The target is holo-[acyl-carrier-protein] synthase from Gammaproteobacteria.

Target sequence: MIVGIGSDLVHISRIEAVLERQGEAFAKRILRSEEFETFCQKNNPRQRAAFLAKRFAAKEALSKALKTGIGKVSWQHILVSNTASGAPEMTLSDEALKVFSTLGAKNIHLSLSDEQDMALAFVVLSA

Starting nanobody, numbered sequentially along the chain: EVQLVESGGGVVQPGGSLRLSCVASRIDTGLFQMAWYRQTPGNQRDWLATINFDDYPFYADSVKGRFTVSRDNAKNTVYLQMNSLRPEDTALYYCRDEILDYWGQGTLVTVSS

This is the structural model for those sequences.
């Protein structure tokens, strides 16, 4: 049974512009330390911006699926990682985990895509 | 440097209404995601509402149905319309930029007879 759904689209160039202006502080706000390590390993600014845009979109989509947005649920409560096969997955902590549990959710389904200047995330929460 | 300035607080009777404003300066409106919080003495700031960059609103259960968050991008301003106010809504109200983690100085709302 689906208990929540959310999607988000973001322009990679908008993320890139904020990175140029605000630097690593912006990235560290959105990313957990584990994600930030991967971000720093990207070869160029555009690849860093694309990585961050996908994480931003994923966390926005998850916050929509939780029906809370970002606020009570923080960017830091959400970790996006990859399985051994390379598929993206999400791990929740703190307030995000509490809301997830209160909704009766058991599983998180995440799909990420990017094309040219767009990053897309799609999140489904199932019981 | 980003500056957030709240206004519109004041004294109002129970059941009354107030509209708070948060004017933002030097923020890239393309990633402008704003939230409202409130704080009573000795307590943590409580999240109330968020408006994301797509103008989609989210609310805490305690204010859902009574408060409405909105935005006027032409004025770089975020609003909190507060209706059916109760004495327990008395607090210092803050806006926050959830992308860049900046806070305003707060505006005081007092709900009393």
């Amino acid at each position: 049974m689906i208990v929540g759904i959310g999607s988000d689209l973001v322009h990679i160039s908008r993320i890139e512009a904020v990175l140029e202006r605000q630097g690593e502080a912006f990235a560290k706000r959105i990313l957990r330390s584990e994600e930030f390590e991967t971000f720093c390993q990207k070869n160029n600014p555009r690849q860093r911006a694309a990585f961050l845009a996908k994480r931003f979109a994923a966390k926005e989509a998850l916050s929509k699926a939780l029906k809370t947005g970002i606020g009570k649920v923080s960017w830091q409560h959400i970790l996006v990682s990859n399985t051994a096969s390379g598929a993206p997955e999400m791990t929740l902590s703190d307030e995000a985990l509490k809301v997830f549990s209160t909704l009766g959710a058991k599983n998180i389904h995440l799909s990420l895509s990017d094309e040219q200047d767009m990053a897309l995330a799609f999140v489904v929460l199932s019981a | 440097e980003v500056q957030l300035v709240e206004s519109g607080g004041g004294v109002v009777q129970p059941g009354g209404s107030l509209r708070l404003s948060c004017v933002a300066s030097r923020i890239d409106t393309g990633l402008f995601q704003m939230a409202w919080y409130r704080q009573t003495p000795g307590n943590q700031r409580d999240w109330l509402a968020t408006i994301n960059f797509d103008d989609y609103p989210f609310y805490a259960d305690s204010v859902k149905g009574r408060f409405t968050v909105s935005r006027d991008n032409a004025k770089n301003t975020v609003y909190l319309q507060m209706n059916s106010l109760r004495p327990e809504d008395t607090a210092l109200y803050y806006c926050r930029d959830e992308i860049l983690d900046y806070w305003g100085q707060g505006t005081l709302v007092t709900v009393s007879s």

All structures and binding outcomes described here are predictions from a model, and none was measured.

Once D28E and T50I were introduced in the first round, the nanobody became a weaker binder in the model. In CDR1, E28 formed a salt bridge with target R21, where D28 had made no lasting contact. In CDR2, I50 still touched target I70 but lacked the hydroxyl with which T50 had hydrogen-bonded to its backbone, and binder Y37 lost its bond to the backbone of target G71. The damage at this target loop may have outweighed the new salt bridge, though the substitutions were not tested separately. The starting design remained the baseline.

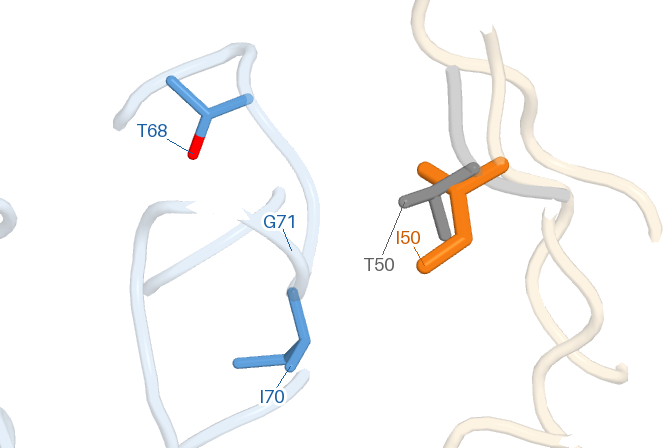
T50I near target T68, I70 and G71, with the old side chain gray, the new one orange and target residues blue. Throughout, dashed lines are the polar contacts of just the one model drawn; the discussion ignores those that don't recur across predictions.

The next round paired Q33R with L100H, and the prediction classed the mutant as affinity-reducing. In the baseline, Q33 of CDR1 hydrogen-bonded to target E60, and L100 of CDR3 rested against target Q22. An arginine near a glutamate looks attractive, but it needs room and suitable geometry to pair. The model could not place this variant reliably, so neither substitution could be singled out, and both were dropped.

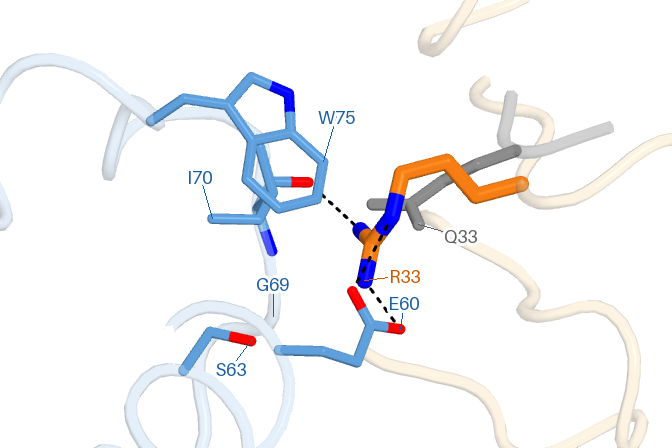
Q33R with target E60, S63, G69, I70 and W75.

The change to L31P and F58P came next, and the predicted hold on the target was far looser. Binder L31 had touched R14 and V18 on a target helix, while F58 in CDR2 had lain across target K64, K67, T68 and G69. Proline offers less surface than either residue and restricts the backbone, so either loop could have suffered. No dependable pose emerged, and the baseline stood.

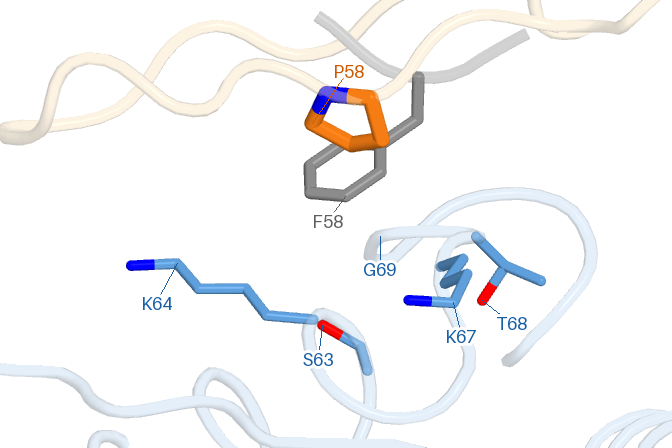
F58P with target S63, K64, K67, T68 and G69.

The variant with R96W and D101F was predicted to bind much more weakly than the baseline. Both CDR3 positions had been near target R29, with R96 bringing a like charge close and D101 touching it. Two large aromatic groups may have crowded the loop, but the placement of the binder was too uncertain to show this. The pair was discarded.

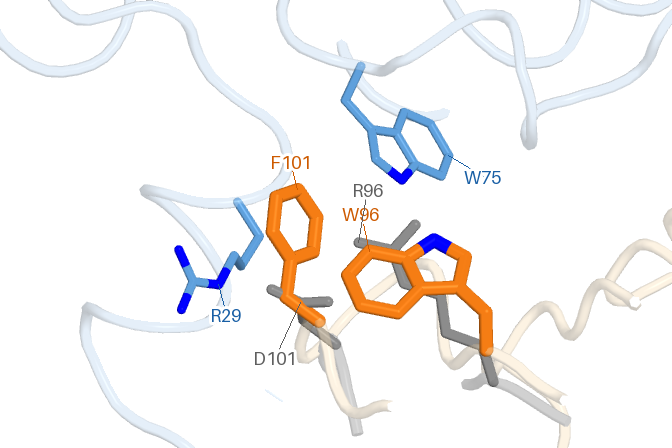
D101F and R96W with target R29 and W75.

With F58D alone, the nanobody became a far weaker binder in the prediction. Aspartate might seem a natural partner for target K64 and K67, but lysine also has a long hydrocarbon stem against which a ring can lie. The result suggested that the broad nonpolar face of F58 mattered more than an opposite charge, although there was no trustworthy pose to confirm it. F58 stayed.

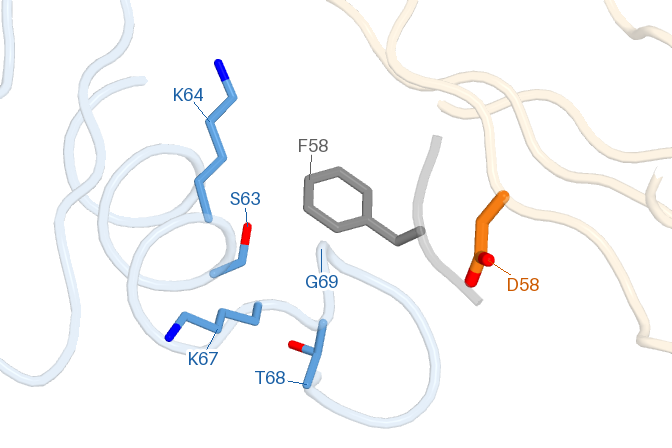
F58D with target S63, K64, K67, T68 and G69.

The single mutant R96D was classed by the model as strongly affinity-reducing. On paper, it replaced a repulsion between binder R96 and target R29 with an attraction, yet the complex could no longer be modelled with confidence. The baseline contacts did not explain this. R96 may have helped to shape CDR3 from within the nanobody, and it was retained.

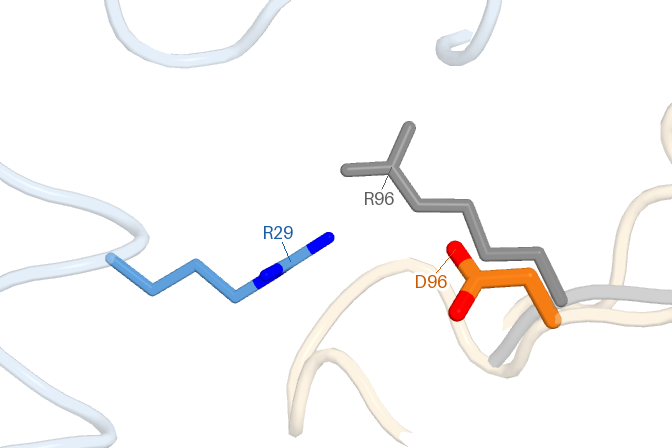
R96D with target R29.

The following round combined L31Y and F58K, and the computed grip was much looser. Tyrosine added bulk where binder L31 had met target R14 and V18. Lysine removed the ring at binder position 58 and brought a positive charge toward target K64 and K67. Either could have done harm, and the model settled on no reliable arrangement. Neither was kept.

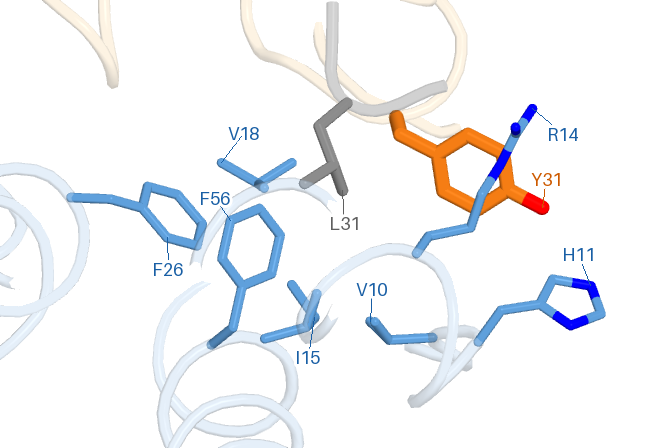
L31Y with target V10, H11, R14, I15, V18, F26 and F56.

The variant carrying only L31Y was a weaker predicted binder than the baseline. Y31 still touched target R14 but lost the leucine's contact with V18, suggesting that the larger ring fitted poorly against this helix. The decline was smaller than in the previous round, which implied that F58K had added damage of its own. L31 stayed.

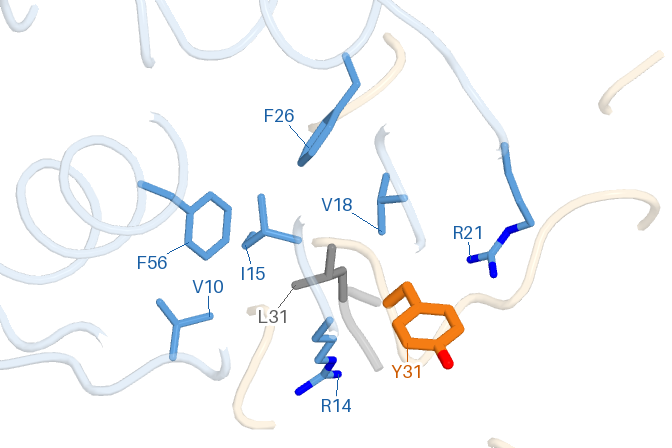
L31Y with target V10, R14, I15, V18, R21, F26 and F56.

Once F58Y was introduced, the nanobody was again expected to bind more weakly. The substitution added only a hydroxyl to the ring that had covered target K64, K67, T68 and G69, yet it left the pose uncertain. One possible reading was that the site had little room for an extra polar group. The baseline was unchanged.

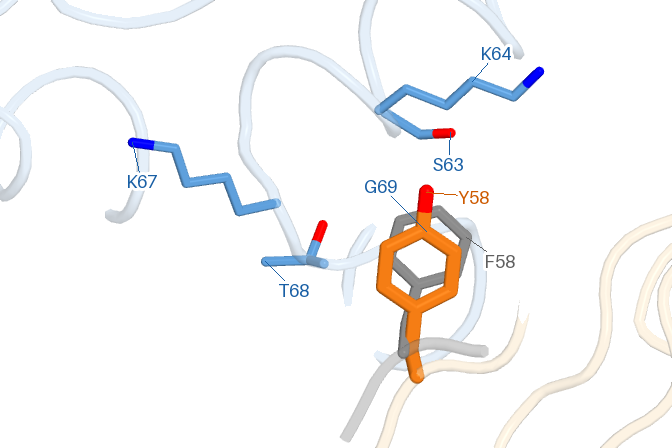
F58Y with target S63, K64, K67, T68 and G69.

The mutant with L31S and L100I was classed as roughly affinity-neutral in the prediction. Binder I100 preserved the contact with target Q22, as might be expected of a leucine isomer. S31 gave up the contacts with target R14 and V18, and binder F53 lost those with D8 and E60. The contacts did not explain why these losses cost so little, though a small residue at position 31 may have been easier to accommodate than a large one. The pair was not adopted.

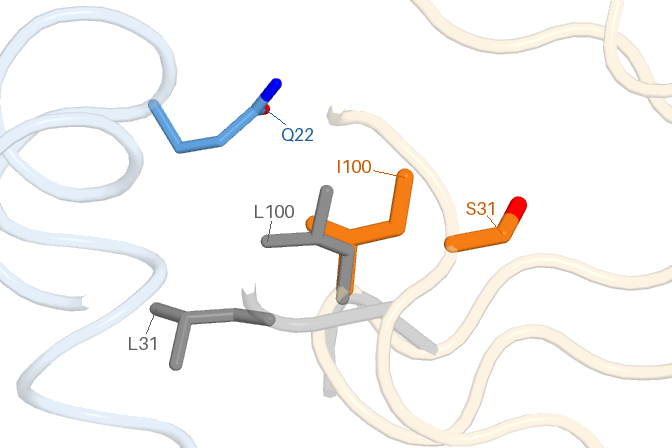
L31S and L100I with target Q22, the old binder laid onto the new pose.

The next change was D101G, and the predicted hold on the target was far tighter. Binder D101 had rested against target R29, which glycine only grazed. Elsewhere, binder D28 gained contact with target V18 and L31 reached F56, while I99 lost contact with W75. Glycine allows backbone shapes that other residues disfavor, so it may have let CDR3 relax and the nanobody seat better. This variant became the baseline.

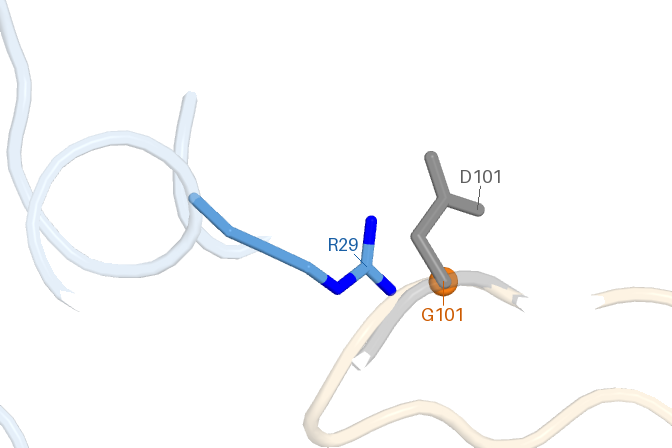
D101G with target R29.

The I27V and I99F variant, built on that design, was modelled as a weaker binder than the baseline. Binder position 27 made no persistent contact with either side chain. F99 kept the isoleucine's contacts with target F26 and F56 and added I15, V18 and I30. However, binder D28 and L31 both lost V18, and G30 lost its backbone hydrogen bond to target R14. The larger ring may have won its new contacts by displacing CDR1, though I27V could also have contributed. Both were dropped.

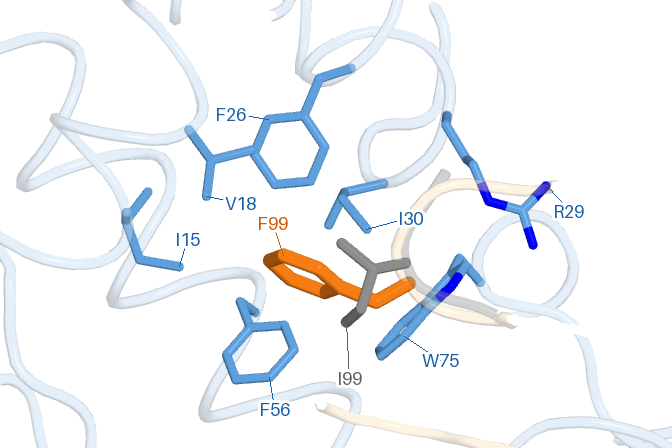
I99F with target I15, V18, F26, R29, I30, F56 and W75.

With D28L, the nanobody became neither a clearly tighter nor a clearly weaker binder in the model. Binder D28 had touched target V18 and R21, whereas leucine only brushed R21. Losing both the charge and most of the contact at little cost suggested that this position carried little of the interface. D28 was kept.

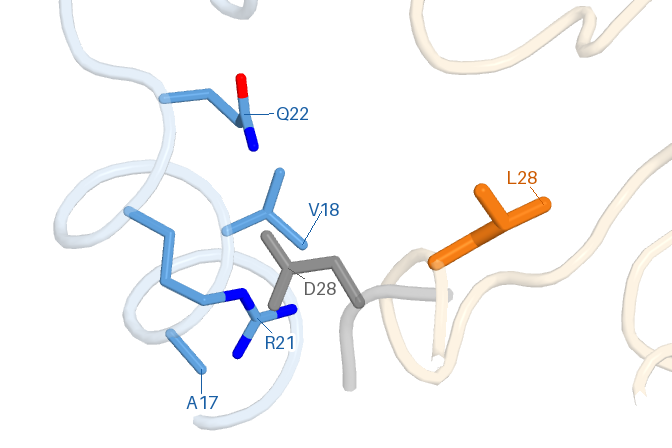
D28L with target A17, V18, R21 and Q22.

The double mutant D28K and F58L was predicted to be strongly affinity-reducing. Lysine put a positive charge where binder D28 had faced target R21. Leucine kept position 58 nonpolar but removed the flat ring that had spanned the target from K64 to G69. The earlier results made F58L a plausible culprit, but with two substitutions and no credible pose, that remained an inference. The baseline held.

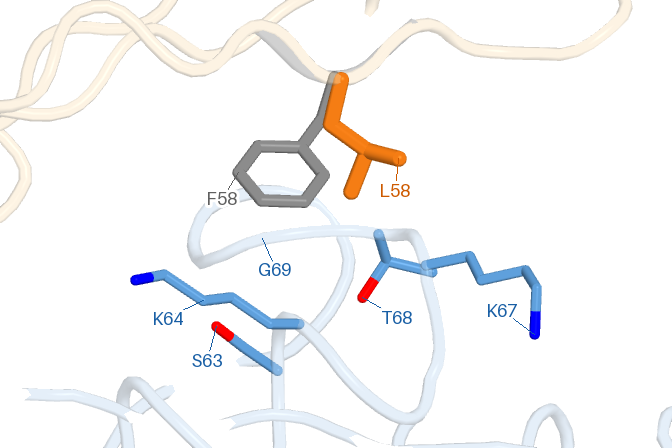
F58L with target S63, K64, K67, T68 and G69, the variant laid onto the earlier design's pose.

F58Y was then tried on the baseline containing G101, and the computed hold was far looser. This time there was a pose to inspect. Y58 still touched target K67, T68 and G69 but no longer K64. Binder W47 also lost target T68 and L31 lost F56, although Q33 gained I70 and E98 gained G71. The hydroxyl appeared to shift how the nanobody sat, in keeping with a close fit around phenylalanine, and F58 again stayed.

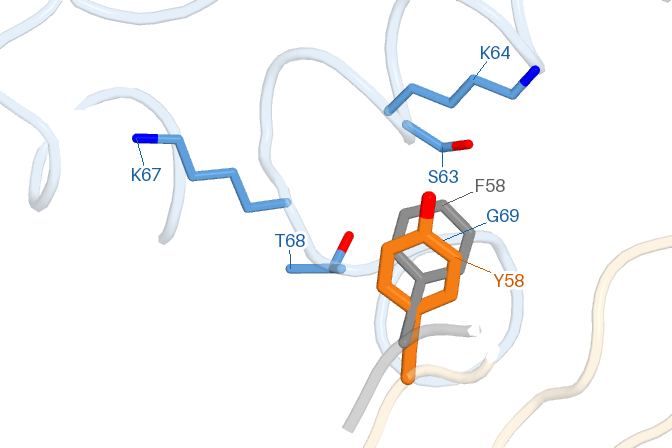
F58Y among target S63, K64, K67, T68 and G69.

The variant with G30D and E98L was a stronger predicted binder than the baseline. In CDR1, D30 preserved the backbone hydrogen bond to target R14 and added side-chain contact and a salt bridge with it. Binder F53 also gained contact with R14, while D28 lost V18. In CDR3, L98 gave up the glutamate's salt bridge with target R29 but kept the backbone hydrogen bonds to R29 and W75 and the contact with I70, a natural neighbor for leucine. Either substitution could have supplied the gain, and both were carried into the new baseline.

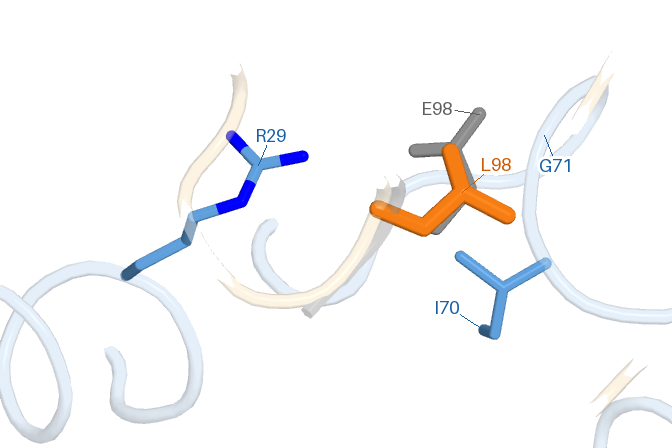
E98L with target R29, I70 and G71.

Once D28Y was introduced, predicted binding stayed about the same. In the current baseline, binder D28 formed a salt bridge with target R21 and a hydrogen bond with Q22. Tyrosine traded these for a backbone hydrogen bond to R21 and contact with Q22, while binder L31 lost target V18. As with leucine earlier, the position seemed tolerant of quite different chemistry. The substitution was not kept.

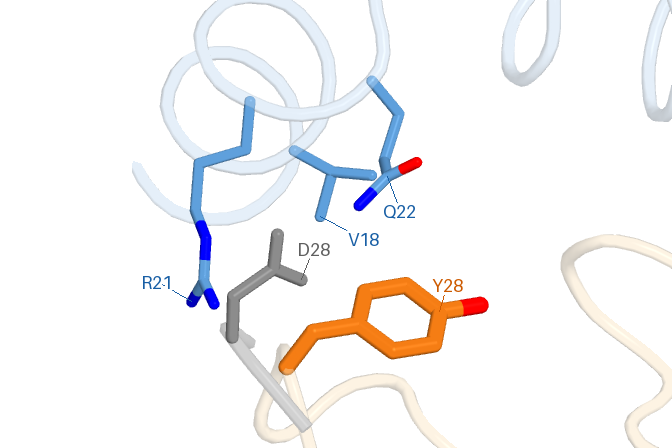
D28Y with target V18, R21 and Q22.

The D97S mutant was classed as affinity-reducing by the model. Binder D97 had only skimmed target R29, and serine made no consistent contact. The larger changes lay in CDR1, where D28 lost its contact and salt bridge with target R21, and T29 lost target V18. This suggested an indirect role for D97, perhaps in holding the loops in position, and it was retained.

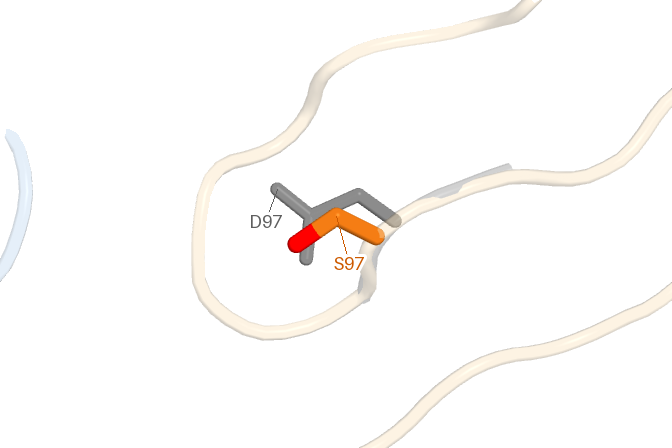
D97S, with no target residue close enough to be drawn.

The change Q33Y left the predicted hold neither clearly tighter nor clearly looser. Tyrosine kept a hydrogen bond to target E60 and added contacts with F56, E60, I70 and W75. Meanwhile, binder D28 exchanged its close contact with target R21 for one with V18, T29 lost V18, and D30 lost some contact with R14. Gains around the ring may have been offset by this rearrangement of CDR1, and Q33 stayed.

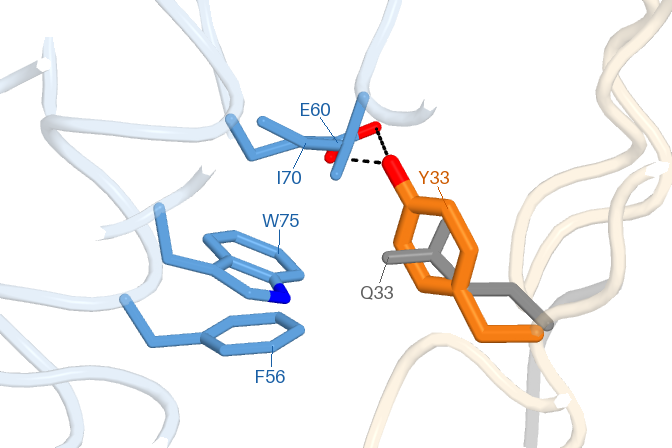
Q33Y with target F56, E60, I70 and W75.

The best design overall carried G30D, E98L and D101G. It had a confidently modelled interface and was predicted to bind far better than the starting nanobody.

Final sequence: EVQLVESGGGVVQPGGSLRLSCVASRIDTDLFQMAWYRQTPGNQRDWLATINFDDYPFYADSVKGRFTVSRDNAKNTVYLQMNSLRPEDTALYYCRDLILGYWGQGTLVTVSS

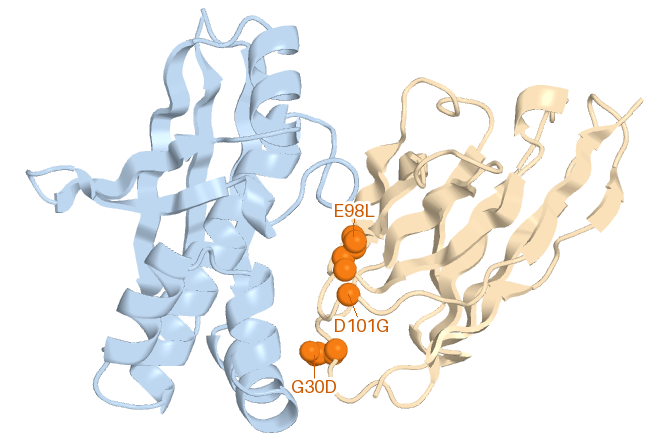
The whole final complex, with the target pale blue, the binder pale orange and side chains that differ from the start as orange spheres.

Taken together, the predictions favored a binder that covered the target's K64 to K72 stretch with aromatic rings and hydrogen-bonded to its backbone. Binder F58 was the clearest requirement, since every variant that replaced it fared worse, even with tyrosine. Binder W47 lay against the same stretch, and the hydroxyls of Y37 and T50 bonded to target G71 and I70, although Y37 and W47 were never varied.

At the nonpolar patch around target V18, F26 and F56, the favored design used medium-sized aliphatic side chains, with binder L31 and I99 and with L100 alongside. Variants with aromatic rings at 31 or 99 did worse. Target E60 was met by a neutral hydrogen-bond donor at binder position 33, either glutamine or tyrosine, while position 28 accepted aspartate, leucine or tyrosine about equally.

In CDR3, the predictions favored glycine at 101, the only single substitution that brought a gain, together with the original R96 and D97. They also favored, as a pair, an acidic residue at binder position 30 facing target R14 and leucine at 98 beside target I70. They argued against altering F58, against adding bulk that disturbed CDR1, and against choosing a residue simply because its charge opposed that of a nearby target residue.